Side-chain swaps in a minibinder against a Methylobacterium carrier domain

The target is a carrier domain-containing protein from Methylobacterium.

Target sequence: MPESSPPDVAARTASLVQGILAQKGIDRTPEADTILSEVGLTSLDLVNLMLAIEAEFDITIPASHLSPQSFRTLNTITEMVRAVRGTATLAA

Starting binder: MSREERRELEILKVEAEGEIAKIKAMLRDPENFSEKNQRIARRFLKGFKKFYERVKRELERDDLENN

In silico complex, binder last:
Amino acid sequence: MPESSPPDVAARTASLVQGILAQKGIDRTPEADTILSEVGLTSLDLVNLMLAIEAEFDITIPASHLSPQSFRTLNTITEMVRAVRGTATLAA
Amino acid sequence: MSREERRELEILKVEAEGEIAKIKAMLRDPENFSEKNQRIARRFLKGFKKFYERVKRELERDDLENN
């Protein structure tokens, strides 16, 4: 089912980000390539987002994936989550 | 490296510096955060520092190659 594969990660990540924006009173729905720092997410918001992501996907994100480019957009966050969940997809 | 690649690295370097400073400021007063939030913030700090040092090395290598 397509709903339980890559789109599922993107949709669930977007929902987590939207929840944080709503808590801050930010009435925006960011697109997949919207720069999240420009819509009002702070470093504390990113901390809370990562906590939510680890709980949502039952993962522990290693420090090697925690960089500014990983959090630039919903797309980059989704890619990071996929990389942590399925590192075997990157063949040398 | 290309001019575009170098510019992107310079932007990312500045962004990492800013995030490191913000996270350090957050951790100066840890009683404002849950233990879970503190753990995540420290992992962010470690990651951004490692990323920053890697970008610095790449920019320094490029400087040496271009004289």
């Amino acid at each position: 089912m397509p709903e339980s594969s890559p789109p599922d990660v993107a949709a669930r990540t977007a929902s987590l980000v939207q929840g944080i924006l709503a808590q801050k009173g930010i009435d925006r729905t960011p697109e997949a390539d919207t720069i999240l720092s420009e819509v009002g997410l702070t470093s504390l918001d990113l901390v809370n987002l990562m906590l939510a992501i680890e709980a949502e996907f039952d993962i522990t994100i290693p420090a090697s994936h925690l960089s500014p480019q990983s959090f630039r957009t919903l797309n980059t966050i989704t890619e990071m989550v996929r990389a942590v969940r399925g590192t075997a997809t990157l063949a040398a | 490296m290309s001019r575009e690649e170098r510019r992107e690295l310079e932007i990312l370097k500045v962004e990492a510096e800013g995030e490191i400073a913000k996270i350090k400021a957050m951790l100066r007063d840890p009683e404002n955060f849950s233990e879970k939030n503190q753990r995540i913030a420290r992992r962010f700090l470690k990651g951004f520092k490692k990323f920053y040092e890697r970008v610095k090395r790449e920019l320094e290598r490029d400087d040496l190659e271009n004289n």

All the structures and binding effects described here come from a computational model, and none is a laboratory measurement.

The first step is Phe44Trp, in the binder's second helix, where the phenylalanine rests against target residues Leu46, Val47, Met50, Leu66 and Phe71. Put simply, the swap is predicted to make the binder stick less tightly than the starting design. The model cannot place the variant reliably, but a plausible reason is that the double ring is too bulky for this hydrophobic patch.

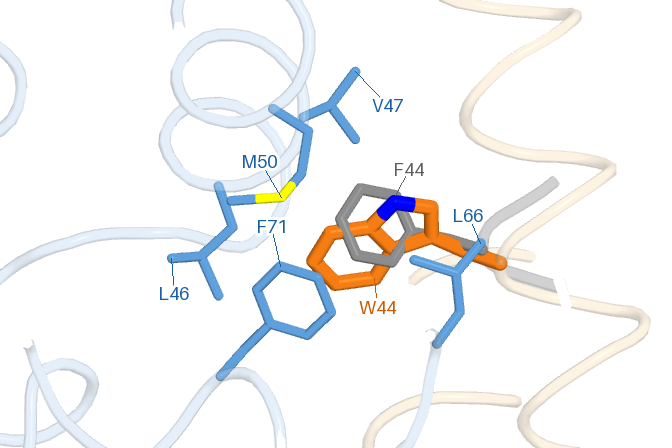
Phe44Trp, with the old side chain gray, the new one orange, and target Leu46, Val47, Met50, Leu66 and Phe71 blue. Each close-up shows one of several predicted models, with close polar atoms joined by dashes; only those that persist from model to model count as bonds in the text.

Arg43Ile changes the adjacent binder residue, which forms a salt bridge with target Glu54 and a hydrogen bond to the backbone of target Ile61. Relative to the start, this sharply reduces predicted binding. No dependable complex emerges, and isoleucine has neither the charge nor the donor groups to keep those interactions.

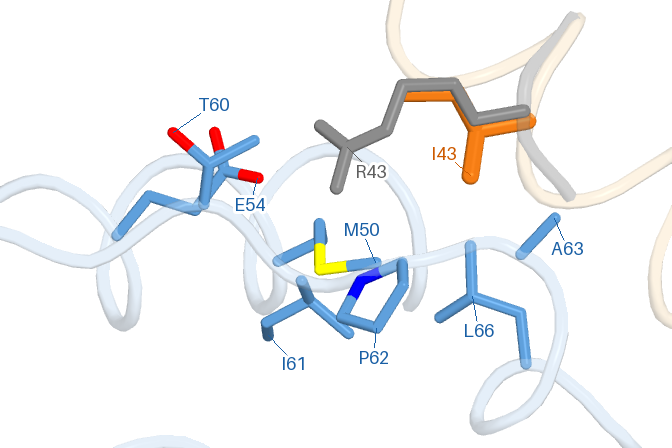
Arg43Ile near target Glu54, Thr60, Ile61 and Leu66.

Arg39Met, one turn earlier, replaces an arginine with no consistent target contact. Computed binding strength shrinks greatly. The contacts do not explain this, and the variant's placement is uncertain.

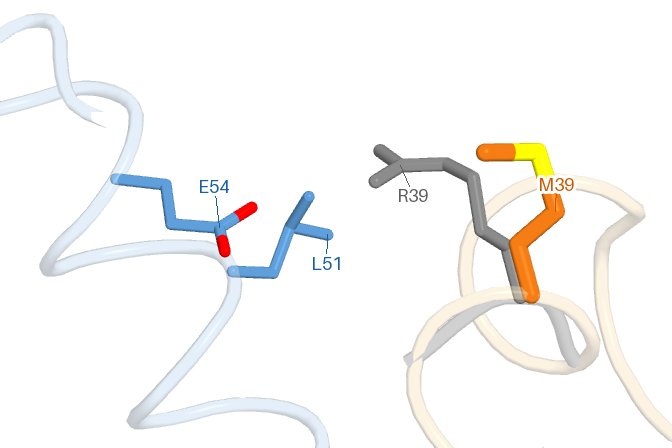
Arg39Met with target Leu51 and Glu54.

Next is Lys46Trp, where the second-helix lysine lies against target Ala63. Predicted binding is far down from the start. There is no trustworthy geometry to inspect, though a rigid indole may not fit where a flexible chain does.

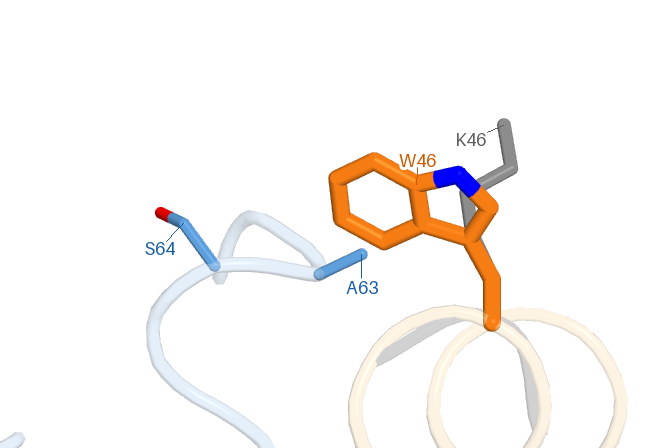
Lys46Trp overlaid on the earlier design's pose, beside target Ala63 and Ser64.

Arg43His returns to the arginine that holds target Glu54 and the Ile61 backbone. Versus the start, it is expected to bind far worse. The model settles on no clear arrangement; histidine is shorter and mostly uncharged, so polarity alone seems insufficient.

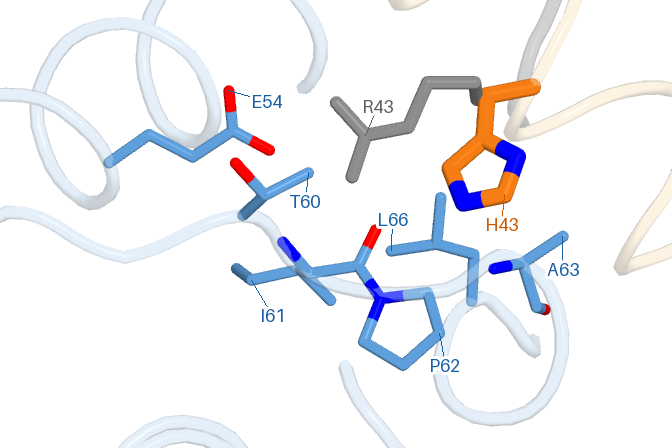
Arg43His overlaid on the earlier design's pose, near target Glu54, Thr60 and Ile61.

Arg43Leu puts an aliphatic side chain in place of that same salt-bridging arginine. The computed call is a large loss. The binding mode is again unresolved, and the likely cause is that leucine offers nothing to a carboxylate or a backbone carbonyl.

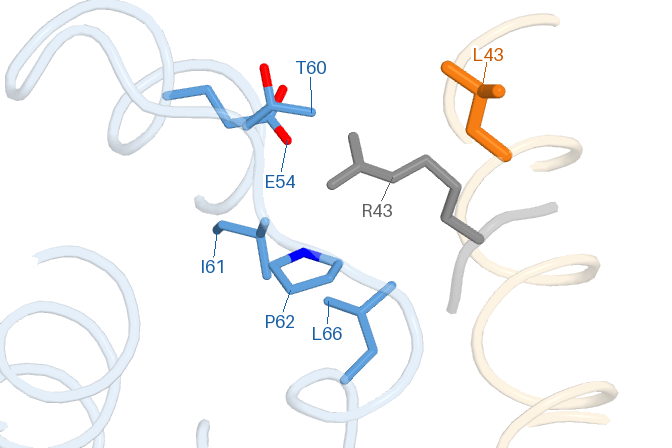
Arg43Leu with target Glu54, Thr60, Ile61, Pro62 and Leu66.

Phe51Gln replaces a second-helix ring that covers target Ser67 and Pro68. The binder is predicted to hold on less tightly. Its new contacts cannot be read with confidence, but aromatic rings stack well on proline, and glutamine probably makes a poorer partner.

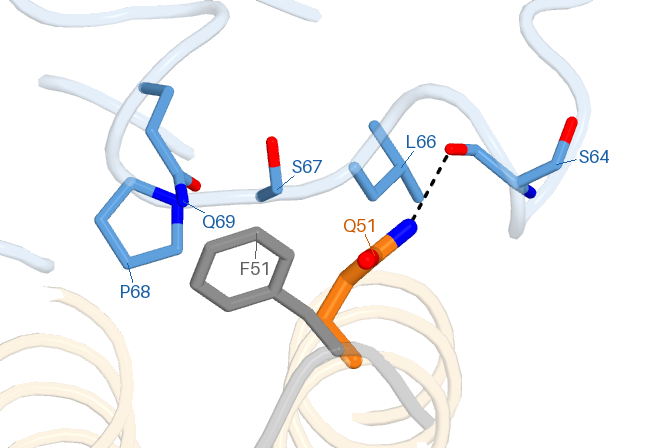
Phe51Gln near target Ser67, Pro68 and Gln69.

Phe48Ile alters the ring one turn back, which sits on target Leu66, Ser67 and Pro68. The effect on modelled binding is a steep reduction, so the start remains the best design so far. The variant has no reliable placement; a shorter, branched side chain may be unable to span this stretch.

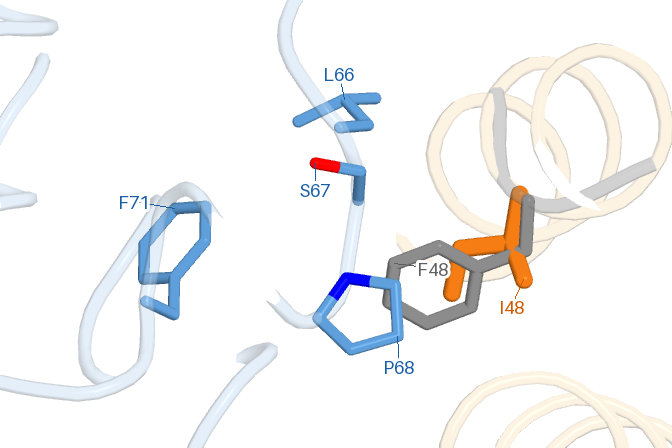
Phe48Ile with target Leu66, Ser67, Pro68 and Phe71.

Lys22Ala moves to the binder's first helix, where the lysine leans on target Ser43. Predicted binding strength grows, and the swap is carried forward. Ala22 only grazes that serine, while binder Ile23 now reaches it and binder Leu12 takes over from Ala16 against target Pro68. Removing a long, charged side chain may let the helix settle more comfortably.

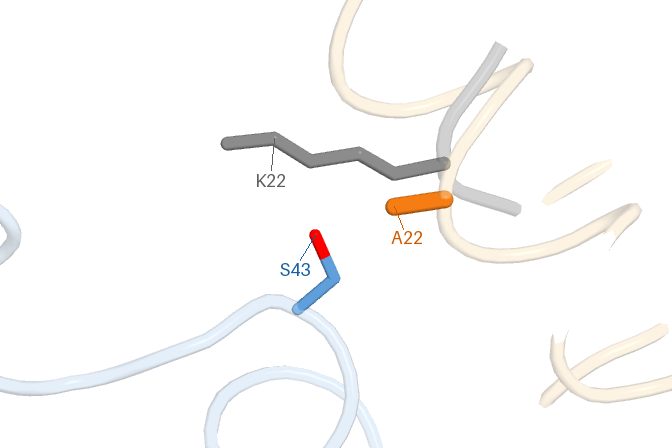
Lys22Ala beside target Ser43.

On that background, Glu19Leu replaces a first-helix glutamate that hydrogen-bonds to target Ser43. Predicted binding is far up, making Glu19Leu/Lys22Ala the best design so far. Leu19 nestles among target Ser43, Leu46, Met50 and Pro68. Binder Ala22 now meets target Ser43 and Leu44, and binder Arg43 adds target Thr60. In exchange, binder Leu12 leaves target Gln69, binder Ile23 leaves target Ser43, and binder Asn37 loses its hydrogen bond to target Asn48. The likely lesson is that filling a largely nonpolar site, without burying a charge in it, outweighs the lost hydrogen bonds.

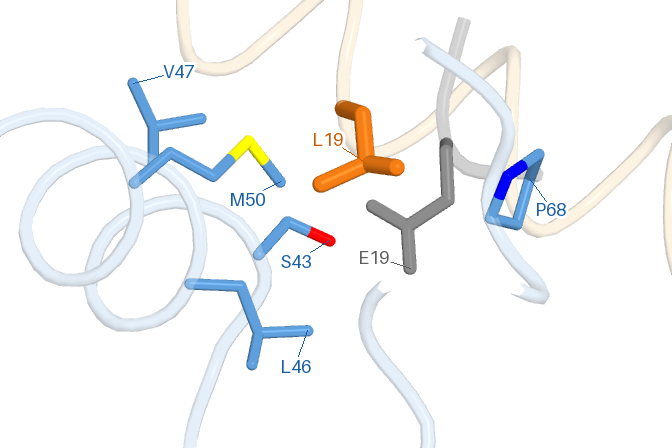
Glu19Leu among target Ser43, Leu46, Val47, Met50 and Pro68.

Phe44Glu changes a ring that by now lies against target Met50, Leu51, Glu54 and Leu66. Versus the best design so far, it is modelled to bind far worse. No convincing complex results, presumably because a carboxylate lands among hydrophobic groups and beside the like charge of target Glu54.

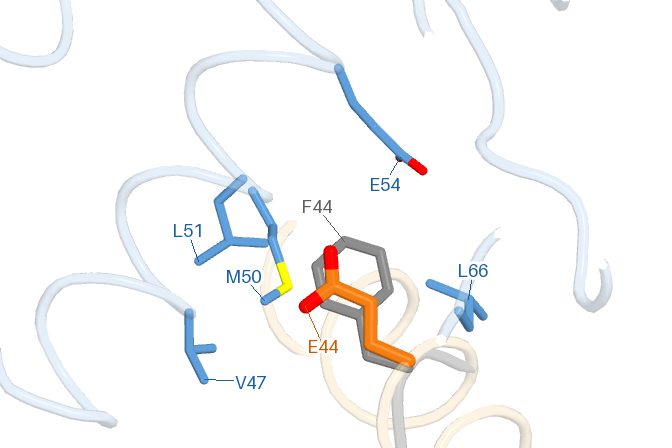
Phe44Glu overlaid on the earlier design's pose, with target Val47, Met50, Leu51, Glu54 and Leu66.

Arg43Ser shortens the binder residue that engages target Glu54, Thr60 and the Ile61 backbone. The prediction is a heavy loss. The docking is uncertain, but serine is neutral and probably too short to reach these partners, even with the improved first helix.

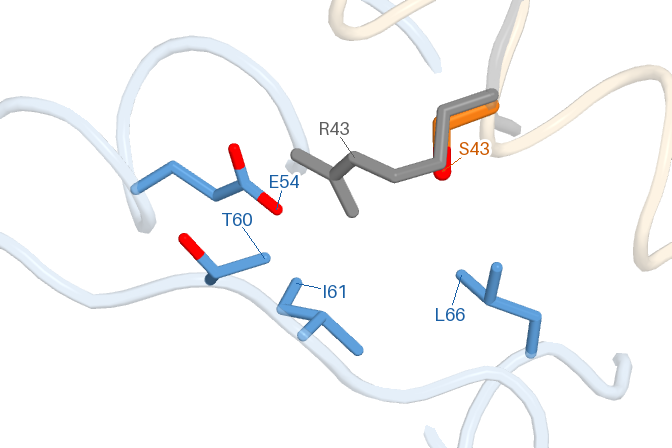
Arg43Ser overlaid on the earlier design's pose, with target Glu54, Thr60, Ile61 and Leu66.

Leu12Gly removes a first-helix side chain that touches target Pro68. The binder is expected to stick about as before, and the swap is not kept. Gly12 merely brushes target Pro68 and Arg72, while binder Phe48 picks up Pro68, which may compensate.

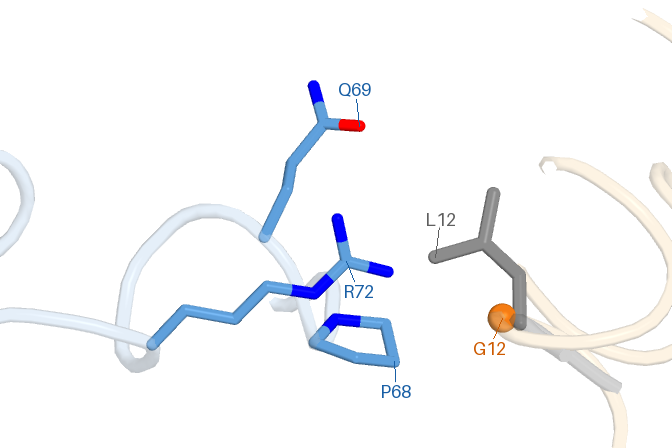
Leu12Gly near target Pro68, Gln69 and Arg72.

Glu15Asp trims a first-helix residue that contacts target Pro68 and forms a salt bridge with target Arg72. It does essentially nothing to predicted binding, so Glu15 stays. Asp15 keeps the proline contact but drops the salt bridge, suggesting that this charge pair matters much less than the one made by binder Arg43.

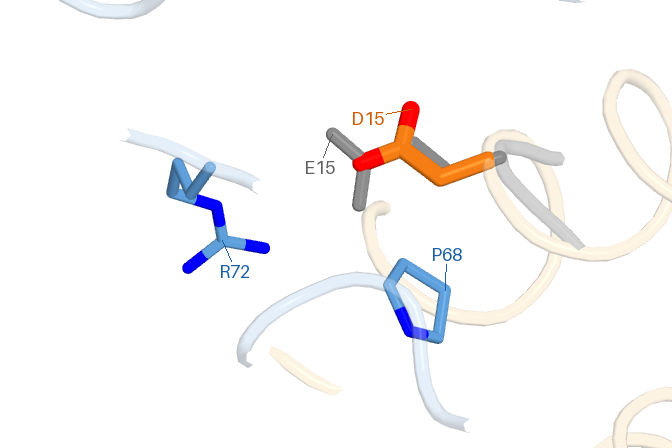
Glu15Asp with target Pro68 and Arg72.

Phe51Tyr adds a hydroxyl to the ring now lying over target Ser67, Pro68 and Gln69. Computed binding strength holds roughly steady, and Phe51 is retained. Tyr51 still covers Ser67 and Pro68, while Gln69 passes to binder Leu12. Taken with the glutamine result, this points to the ring as the useful feature.

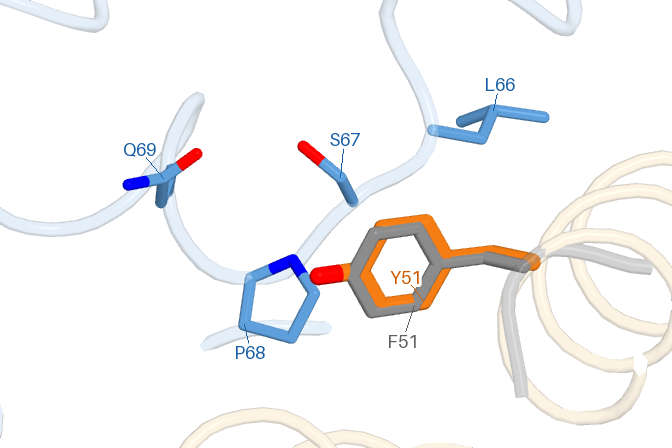
Phe51Tyr with target Leu66, Ser67, Pro68 and Gln69.

Ala41Leu enlarges a second-helix residue that has no lasting contact with the target. Predicted binding goes up, and the swap joins Glu19Leu/Lys22Ala. Leu41 reaches target Leu51, although binder Phe51 lets go of target Gln69. The benefit probably comes from extending the hydrophobic interface to a spot alanine cannot reach.

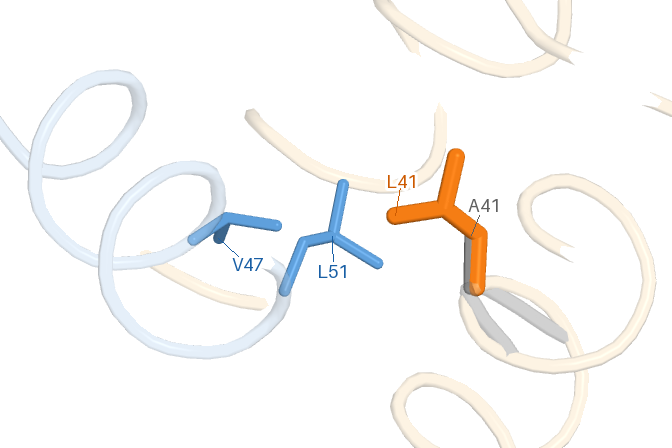
Ala41Leu beside target Val47 and Leu51.

Gly47Ser adds a side chain where the second helix only skims target Leu66. Against the best design so far, it is predicted to bind about equally well and is left out. Ser47 makes fuller contact with Leu66, but binder Arg43 loses target Thr60 and binder Phe48 loses target Phe71, so the changes may cancel.

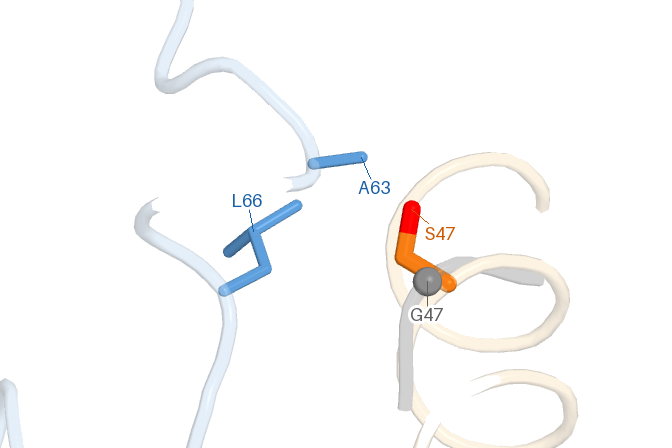
Gly47Ser near target Ala63 and Leu66.

Phe33Val falls in the binder's loop, where the ring has only glancing contact with target Asn48 and Leu51. The computed call is no real change, and Phe33 stays. Valine makes no persistent contact, which fits a position that contributes little in this design.

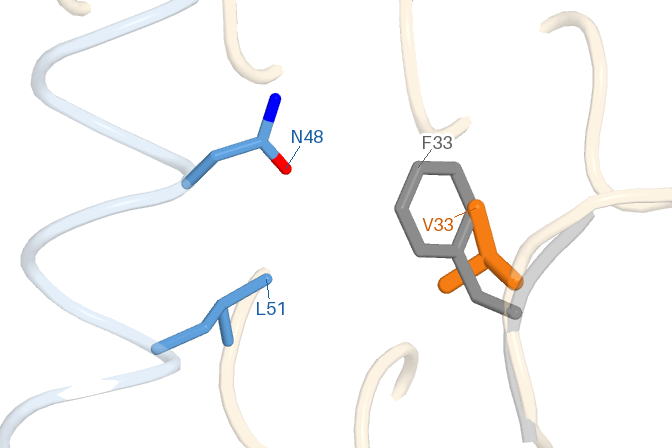
Phe33Val with target Asn48 and Leu51.

Phe44Tyr adds a hydroxyl to the ring set against target Met50, Leu51, Glu54 and Leu66. The binder is predicted to stick much as before, so the swap is not adopted. Tyr44 keeps those neighbors and hydrogen-bonds to Glu54 and the Met50 backbone, while binder Arg43 slips off target Thr60. The new bonds may only repay the cost of stripping water from the hydroxyl.

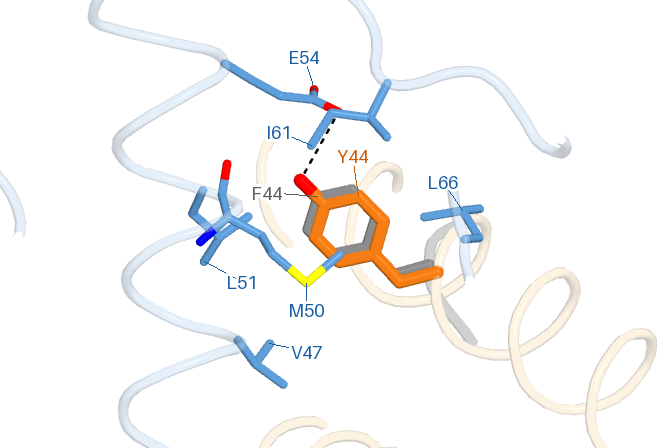
Phe44Tyr among target Val47, Met50, Leu51, Glu54, Ile61 and Leu66.

The best design overall is Glu19Leu/Lys22Ala/Ala41Leu, which has a confidently modelled interface and is predicted to bind far better than the start.

Final binder: MSREERRELEILKVEAEGLIAAIKAMLRDPENFSEKNQRILRRFLKGFKKFYERVKRELERDDLENN

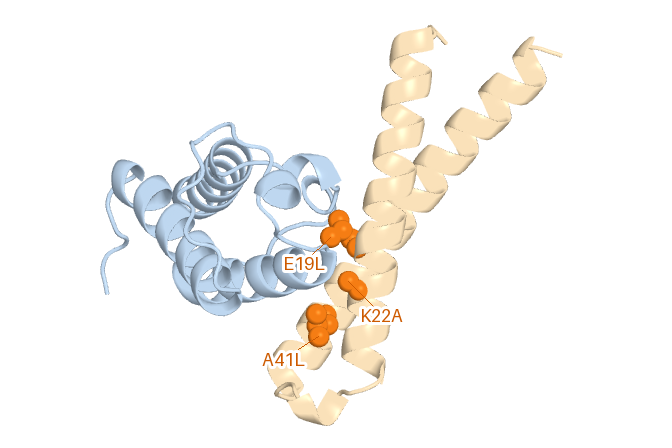
The final complex, with the target pale blue, the binder pale orange, and the side chains that differ from the start as orange spheres.

For this target, the predictions favor a hydrophobic binder face flanked by an arginine. That residue, binder Arg43, engages target Glu54 and the Ile61 backbone, and isoleucine, leucine, histidine and serine all fall far short of it. On the same binder helix, the preferences are phenylalanine or tyrosine at 44 against target Met50 and Leu66, phenylalanine at 48 near target Leu66 and Phe71, either ring at 51 over target Pro68, and leucine at 41 against target Leu51. On the binder's first helix, they are leucine at 19 and a small alanine at 22, in place of charged residues facing target Ser43.

The predictions argue against tryptophan or glutamate at binder position 44, tryptophan at 46, isoleucine at 48 and glutamine at 51. They also favor keeping binder Arg39, despite its lack of a steady contact. Binder positions 12, 15, 33 and 47 tolerate the swap tried at each, with no clear predicted benefit.